User: The target is a cyclase from Bacteroidota, possibly just one domain of it: MATIILSHDVKDFAAWKPHYDGDSPRREGAGFKQLAVGTDASNPNKVYMIWQGDPKVLEKMLQDPELGAKMKEAGVISKPEVIVINS

The starting binder is a nanobody: EVQLQASGGGLVQPGGSLRLSCAASGISLGMYELSWYRQAPGKQREVVATIPWYDGAKYQDSVEGRFTISRDMAKNTVYLQMNSLKPEDTAVYFCNARFSILRYREYWGQGTQVTVSS

Computed backbone of the complex, before any changes:
């Protein structure tokens, strides 16, 4: 179990958020707990997400052949950044 | 085993066209940044075109407007359409797939020769 901070830019947060919320079964099925989701206070289209879960499972999720297409459809426009906090 | 197989090279006259293909096995290209590189005799390998899954394509100045990089995720393949070919485009062309989310991965295809000559 680790705390995982994810971020990326989106075209429009309000348009992106329903896609993100709709993907909740995938995240929960992979054992991730959402701690936070929102935007940078100074940039309304920079999304931050904070999850708890296993980074090895995240690595496997990133190999899903459909994930990139879903993220692009949701309006993701930058390479996701991932920070893993071990305790 | 991950493999990128580049094909579609050949001999073509100036002004002609070729389409390069690079099919991947062992990975899905969906979250990869995809590129074509080329290397002419006696020169360093240089990037020609790059397309990430999240943004539009970027091109070397000398090929912009003539070359188009694209991808077909159903076929797990990246393409380079080369139009208005010039002798200076003569090189071995390599496809590249790069992944840098959480962990770094990079794969190269075998080269395919493109020769533009009368």
């Amino acid at each position: 179990m680790a705390t995982i901070i994810l971020s990326h830019d989106v075209k429009d947060f309000a348009a992106w958020k329903p896609h993100y919320d709709g993907d909740s079964p995938r995240r929960e099925g992979a054992g991730f707990k959402q701690l936070a989701v929102g935007t940078d206070a100074s940039n309304p289209n920079k999304v931050y997400m904070i999850w708890q879960g296993d980074p090895k499972v995240l690595e496997k999720m990133l190999q899903d052949p459909e994930l990139g297409a879903k993220m692009k459809e949701a309006g993701v426009i930058s390479k996701p950044e991932v920070i893993v906090i071990n305790s | 085993e991950v493999q990128l197989q580049a094909s579609g090279g050949g001999l073509v006259q100036p002004g002609g066209s070729l389409r390069l293909s690079c099919a991947a096995s062992g990975i899905s290209l969906g979250m990869y940044e995809l590129s074509w590189y080329r290397q002419a005799p006696g020169k360093q390998r240089e990037v020609v075109a790059t397309i990430p899954w999240y943004d539009g394509a970027k091109y070397q100045d000398s090929v912009e407007g003539r070359f188009t990089i694209s991808r077909d995720m159903a076929k797990n393949t990246v393409y380079l359409q080369m139009n208005s070919l010039k002798p200076e485009d003569t090189a071995v062309y390599f496809c590249n797939a790069r992944f840098s989310i959480l962990r770094y991965r990079e794969y190269w295809g075998q080269g395919t020769q493109v020769t533009v000559s009368s």

Where do they meet?

Reply: The structures and binding effects here all come from computation, not experiment. Numbering runs sequentially along each chain, not by an antibody scheme.

The target site combines helical residues, including L58, E59, L62, L67 and M71, with a loop running from V76 to P80. In CDR1, the binder's S28 rests on the target's P65, and M31 lies against L62, L67, G68 and M71. In CDR2, W53 meets the target's G68, M71, V76 and P80, while Y54 covers I77, S78 and K79. In CDR3, F99, I101 and L102 surround the target's L62, S100 hydrogen-bonds to K79, and R103 and R105 form salt bridges with E59.

Each variant mutates the reference, meaning the best nanobody so far.

User: What does Y54W do?

Reply: It gives a predicted loss. The larger ring covers the same target residues, I77, S78 and K79. The binder's F99 picks up the target's Q63, but W53 loses V76, so the extra bulk may disturb its neighbor.

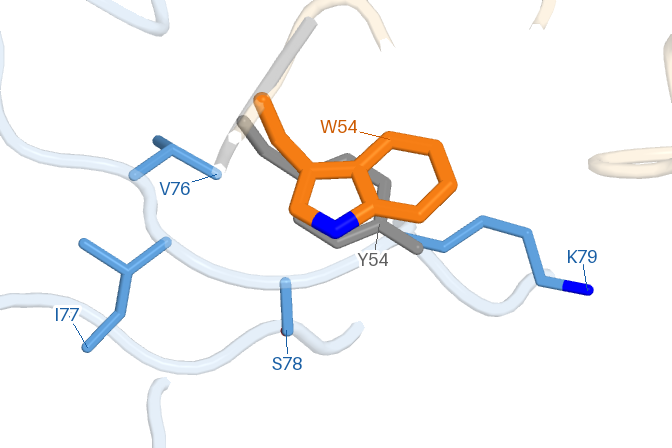
Y54W beside the target's V76 to K79, with the old side chain gray, the new one orange and target residues blue. Only one of the repeated predictions is pictured each time, with dashes for its possible hydrogen bonds; the text follows the consensus of the predictions, so the two can differ.

User: And F99T?

Reply: F99T is computed to be strongly unfavorable. Phenylalanine lies against the target's L62, whereas the threonine variant has no reliable binding pose. A small polar residue may be a poor fit beside that leucine.

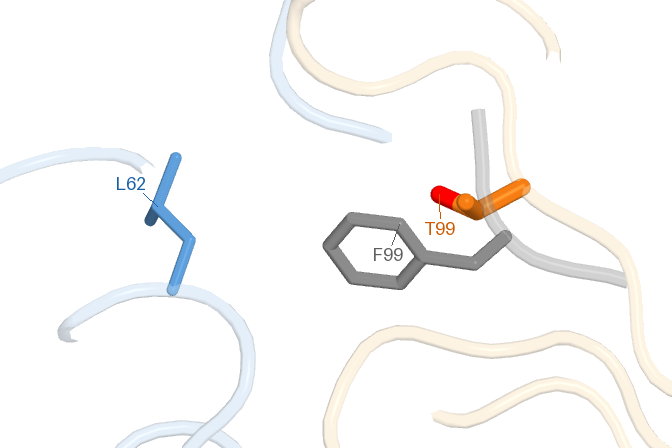
F99T with the target's L62.

User: What about Y54L, F99L and L102M together?

Reply: The combination is a predicted loss. L54 trades the target's K79 for K72, and L99 leaves L62 and only grazes Q63. M102 keeps the target's L58, E59 and L62 and extends to P55 and V82. Elsewhere, the binder's W53 gains a backbone hydrogen bond to K72 but loses V76, and I101 loses L62. No single mutation can be blamed.

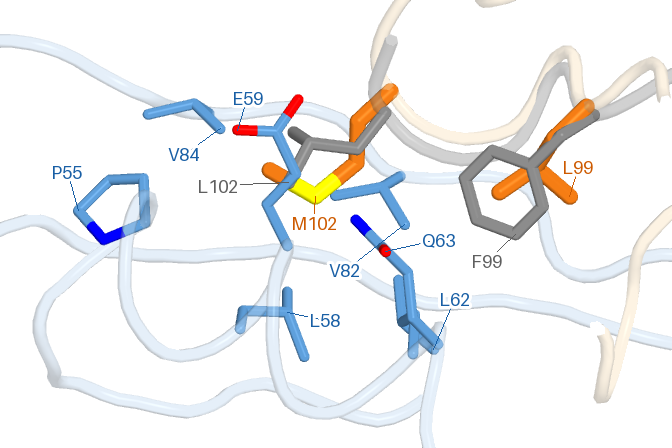
L102M and F99L near the target's P55, L58, E59, L62, Q63 and V82.

User: How does Y54S fare?

Reply: It brings a large predicted loss, with no dependable pose. Serine keeps a hydroxyl but lacks the ring that covers the target's I77 to K79, suggesting that this loop needs a broad surface against it.

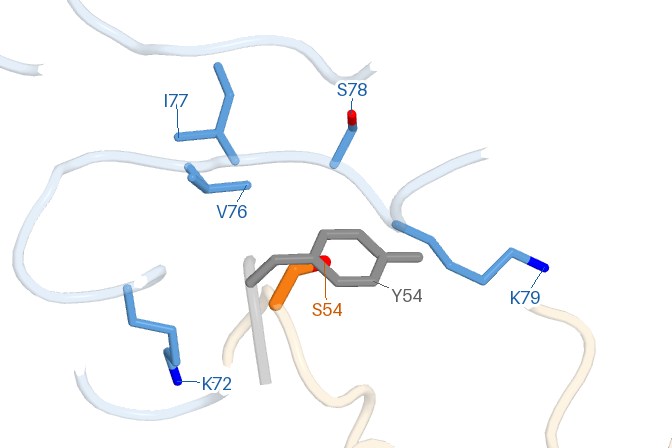
Y54S with the target's K72 and V76 to K79.

User: Next, S28M, Y54Q and S100E?

Reply: Together they are computed to be strongly unfavorable. The original residues touch the target's P65, its I77 to K79 stretch and K79, respectively, but the variant cannot be placed with confidence. Glutamate could in principle pair with K79, yet that possibility does not rescue this combination.

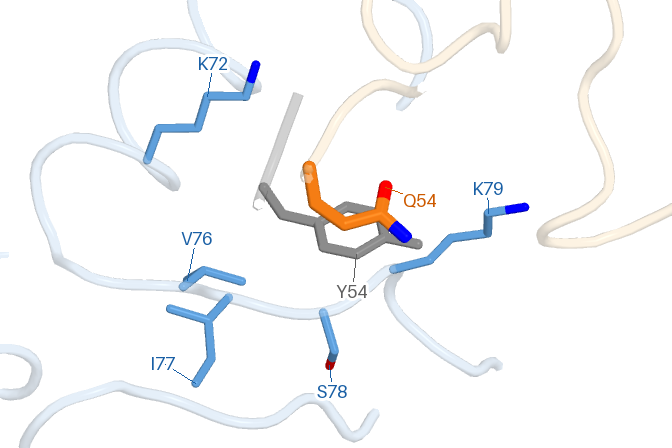
Y54Q with the target's K72 and V76 to K79.

User: What about F99L alone?

Reply: The prediction is essentially unchanged, so the reference keeps F99. Leucine gives up the contact with the target's L62 and finds no steady replacement. Given the threonine result, hydrophobic character may matter more here than the contact itself.

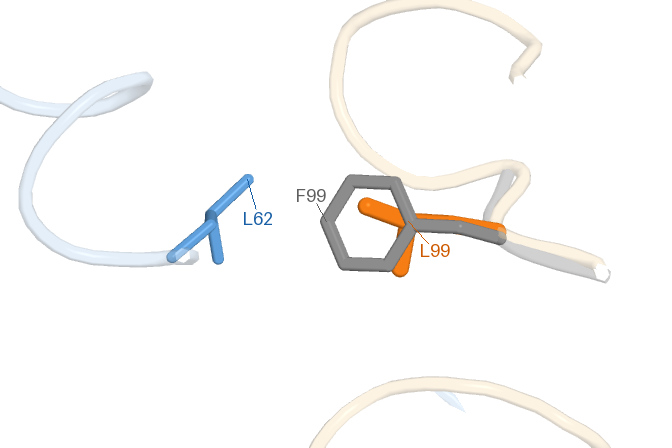
F99L with the target's L62.

User: And S100Y?

Reply: A large loss is predicted. Serine hydrogen-bonds to the target's K79, while tyrosine leaves the pose unresolved. Both have a hydroxyl, but tyrosine holds it much farther out, on a ring that may not fit.

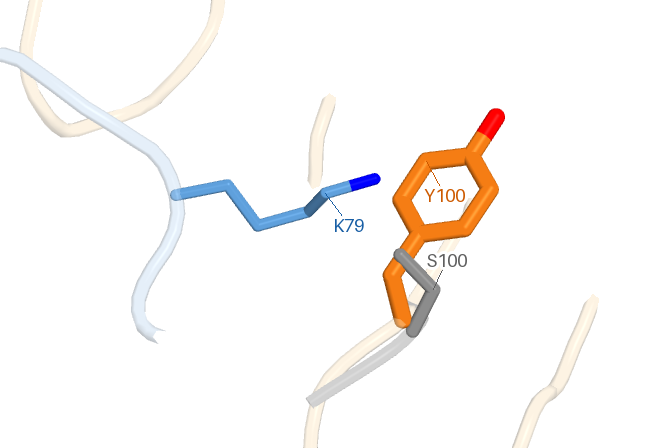
S100Y with the target's K79.

User: What happens with R105F?

Reply: It is computed to be strongly unfavorable. Phenylalanine cannot make arginine's salt bridge with the target's E59, and no trustworthy pose emerges. The cause could be the missing charge, the added ring or both.

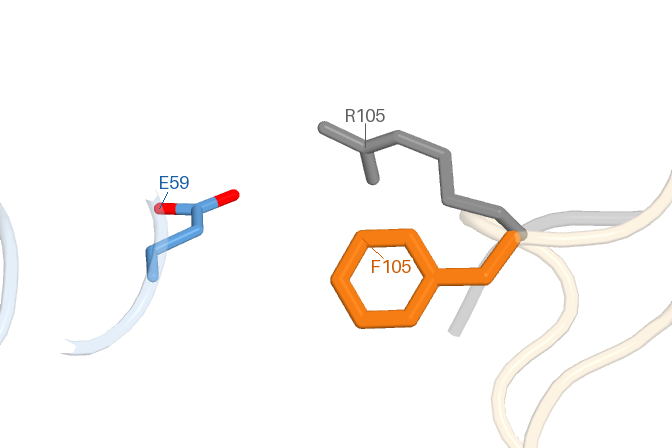
R105F near the target's E59, with the variant laid onto the earlier design's pose.

User: How about S100F, L102F and R105Y?

Reply: This variant is a large predicted loss, with no clear placement on the target. Rings replace the hydrogen-bond partner of the target's K79, the leucine against L58, E59 and L62, and a salt-bridge partner of E59. Single aromatic mutations at 100 and 105 already fare badly, so this says little about L102F.

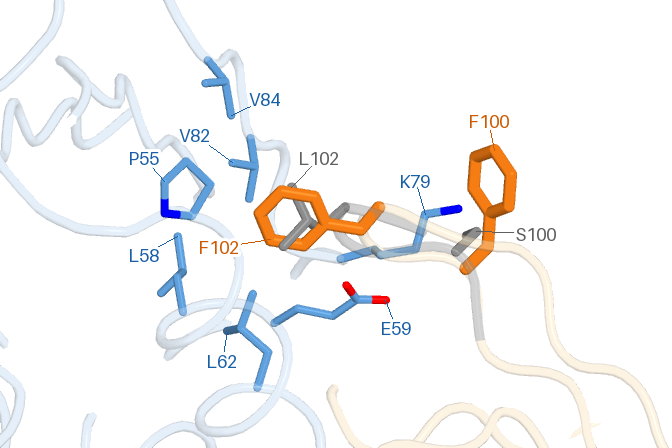
L102F and S100F near the target's L58, E59, L62, K79 and V82.

User: And S28N?

Reply: It is computed to be about neutral and is not kept. Asparagine rests on the target's P65 just as serine does, and its amide finds no new partner.

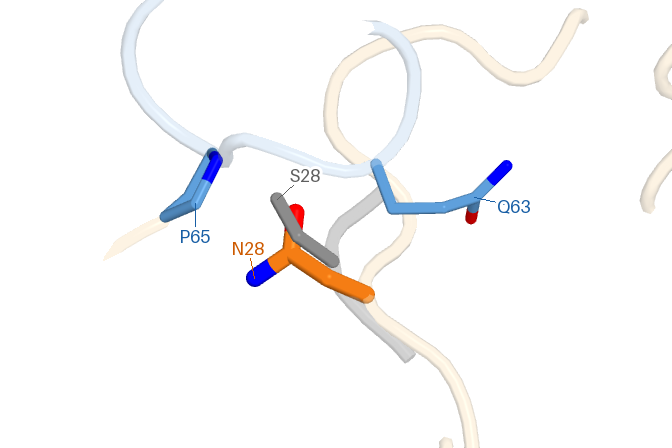
S28N with the target's Q63 and P65.

User: What do S28A, D55T and R105T do together?

Reply: They make little predicted difference, and the reference stays. A28 still meets the target's P65. The binder's T55 drops aspartate's faint contact with K72, and T105 loses the salt bridge with E59. That bridge therefore looks dispensable in this combination, which points to the ring as the likelier problem in R105F.

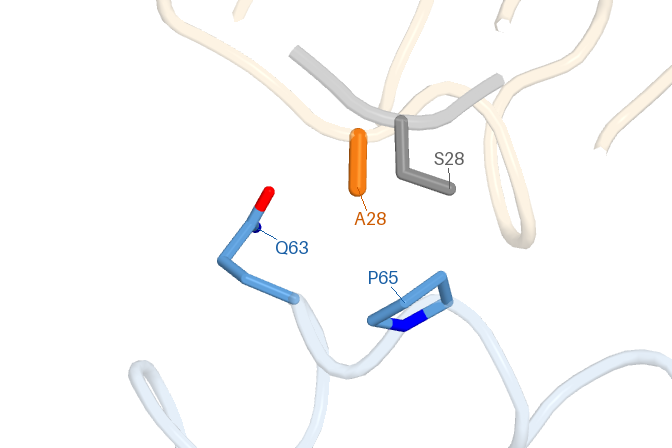
S28A with the target's Q63 and P65.

User: Then G30L, S100Q and R105Y?

Reply: The set is computed to be strongly unfavorable and yields no credible pose. The original G30 only brushes the target's G68, while S100 and R105 engage K79 and E59. Leucine adds bulk near the helix, glutamine lengthens position 100 and tyrosine puts a ring at 105. Any of these could be responsible.

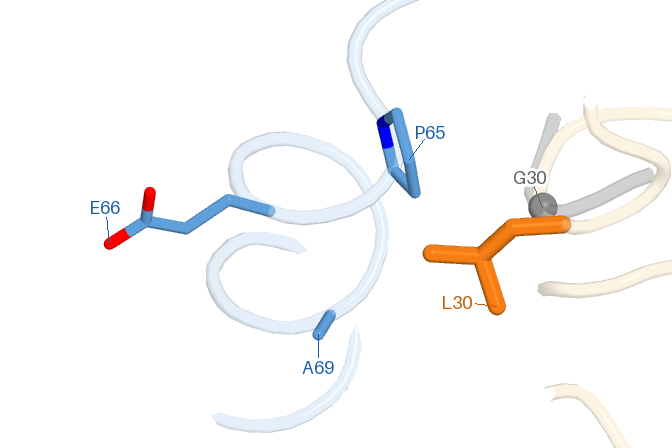
G30L near the target's P65, E66 and A69.

User: What about R103Y?

Reply: R103Y is a predicted gain and becomes the reference. Tyrosine gives up the salt bridge with the target's E59 but still lies against that residue. A ring may cover this helical surface better than a flexible arginine does, though the contacts alone do not establish why.

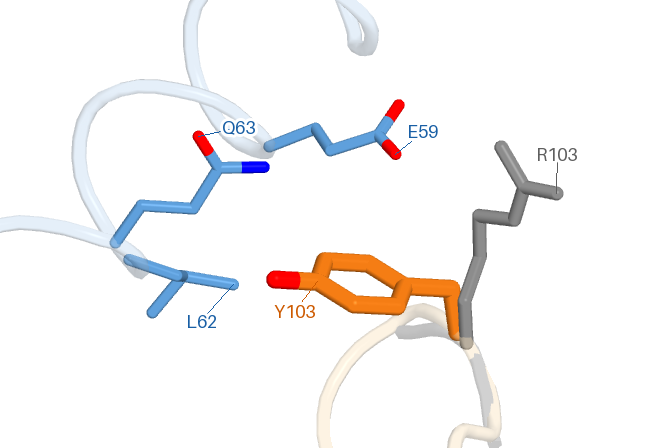
R103Y with the target's E59, L62 and Q63.

User: How does Y54S behave on this reference?

Reply: It gives a predicted loss, this time with a pose to examine. Serine only skims the target's I77 and lets go of S78 and K79. The binder's W53 takes up both and gains a backbone hydrogen bond to K72, but leaves G68. That rearrangement apparently cannot replace the missing ring.

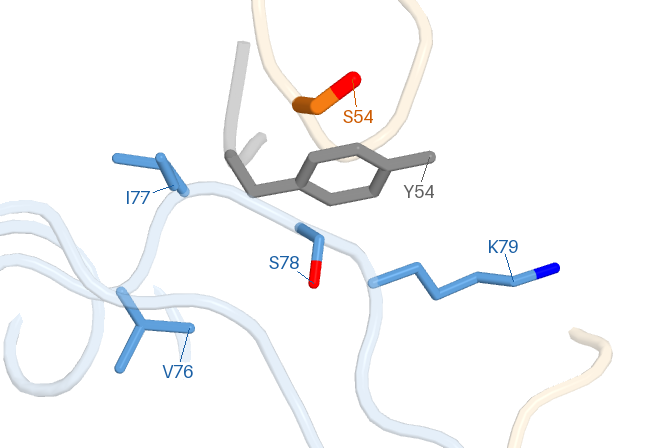
Y54S with the target's V76 to K79.

User: And P52A, Y54W and S100T?

Reply: The trio is computed to be favorable, and all three join Y103 in the reference. Neither proline nor alanine at 52 steadily touches the target. W54 covers the target's S78 and K79 but no longer I77, and T100 preserves the hydrogen bond to K79. The binder's W53 gains K72, while M31 gains L62 and loses G68.

Y54W alone is a predicted loss on the starting design, so context seems to matter. Replacing proline might let CDR2 accommodate the larger ring, but no variant isolates that effect.

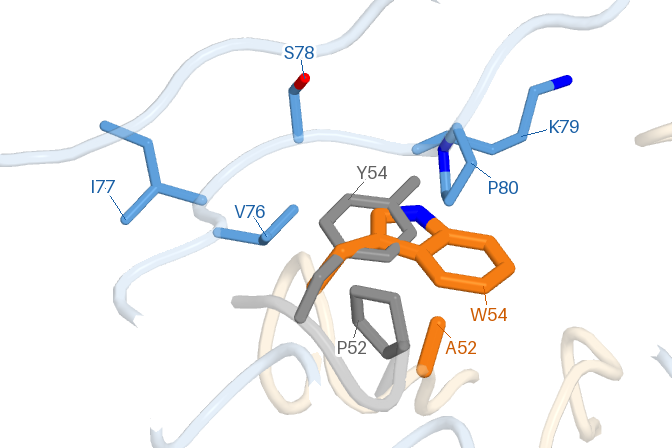
Y54W and P52A near the target's V76 to P80.

User: What about M31L, W54F and Y103K?

Reply: They produce a large predicted loss. L31 keeps the target's L62 and L67, F54 covers S78 and K79 and regains I77, and K103 forms a salt bridge with E59. These plausible contacts do not explain the drop, although reading the new salt bridge as a sure benefit would clearly mislead.

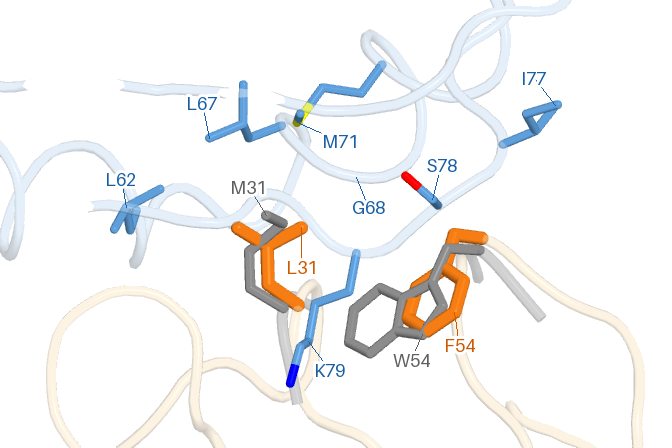
W54F and M31L near the target's L62, L67, G68, M71 and I77 to K79.

User: How does F99I fare?

Reply: It is computed to be favorable and is carried into the reference. Isoleucine loses phenylalanine's contact with the target's L62 and makes no steady one of its own, but the binder's Y103 gains a hydrogen bond to Q63. The benefit may be indirect, through the shape of CDR3. Isoleucine is branched like threonine but stays hydrophobic, like the leucine tolerated earlier.

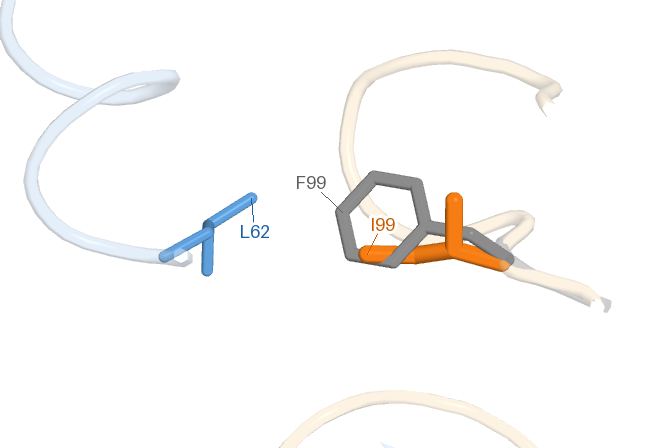
F99I with the target's L62.

User: And Y32I?

Reply: The result is a large predicted loss. Tyrosine only grazes the target's Q63, and isoleucine has no steady target contact. The binder's S28 also loses a backbone hydrogen bond to Q63, and M31 leaves L67 while picking up P80. Y32 may therefore help hold CDR1 in position.

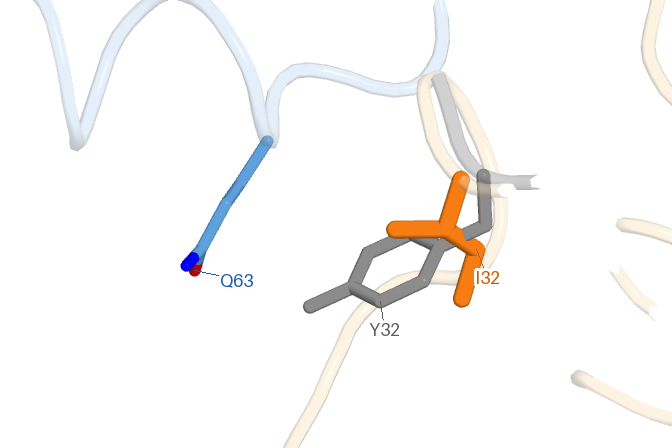
Y32I with the target's Q63.

User: What do M31L, Y32F and Y103K give?

Reply: This combination is computed to be strongly unfavorable. L31 retains the target's L62 and L67, but F32 loses the light touch on Q63. K103 scarcely reaches E59 and lacks tyrosine's contact with L62 and hydrogen bond to Q63. The binder's S28 again loses its bond to Q63, and L102 loses L58. M31L and Y103K occur together in both of their variants, so their effects cannot be separated.

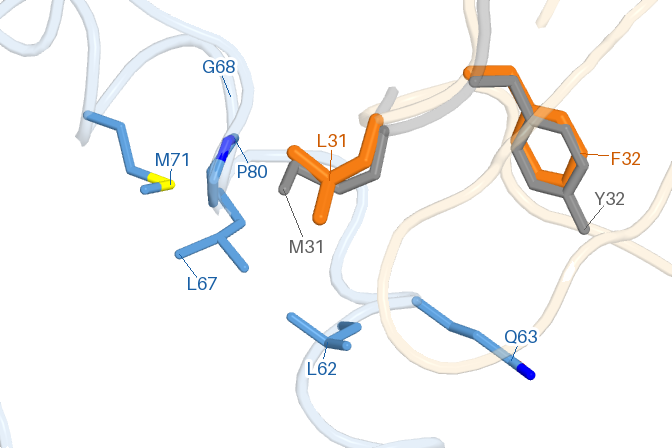
M31L and Y32F near the target's L62, Q63, L67, G68, M71 and P80.

User: Which design comes out best overall?

Reply: The one carrying P52A, Y54W, F99I, S100T and R103Y, which has a confidently modelled interface and a large predicted gain over the start: EVQLQASGGGLVQPGGSLRLSCAASGISLGMYELSWYRQAPGKQREVVATIAWWDGAKYQDSVEGRFTISRDMAKNTVYLQMNSLKPEDTAVYFCNARITILYYREYWGQGTQVTVSS

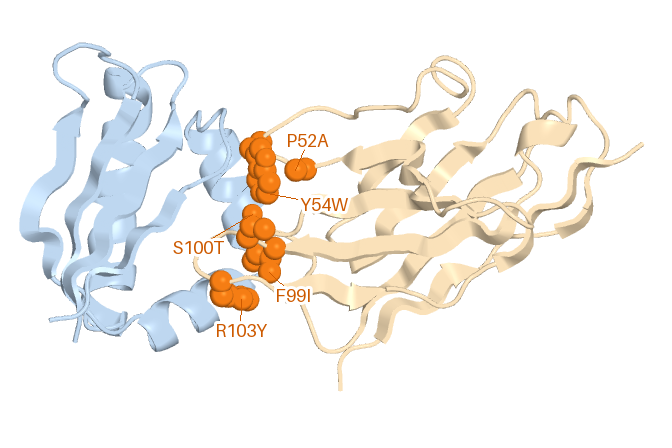
The whole final complex, with the target pale blue, the binder pale orange and side chains that differ from the start as orange spheres.

User: So what does this target want from a binder?

Reply: The predictions favor hydrophobic coverage around the target's L62, supplied by the binder's M31, I101, L102 and Y103. Tyrosine at 103 does better than arginine, and in the final model it also hydrogen-bonds to the target's Q63. Salt bridges with E59 appear optional.

For the target's V76 to P80 loop, they favor large aromatics in CDR2. W53 spans from the neighboring helix to that loop, and position 54 covers S78 and K79, with tryptophan favored there only alongside the accompanying mutations. Position 100 suits a small hydroxyl residue, serine or threonine, that can hydrogen-bond to the target's K79.

Residues with little direct contact also count. The predictions favor a hydrophobic side chain at 99, isoleucine in the best design, and keeping Y32, possibly to support the S28 backbone bond to the target's Q63. Position 28 itself tolerates other small side chains.

They disfavor serine at 54, threonine at 99, isoleucine at 32, long or bulky residues at 100, rings at 105, and the pairing of M31L with Y103K.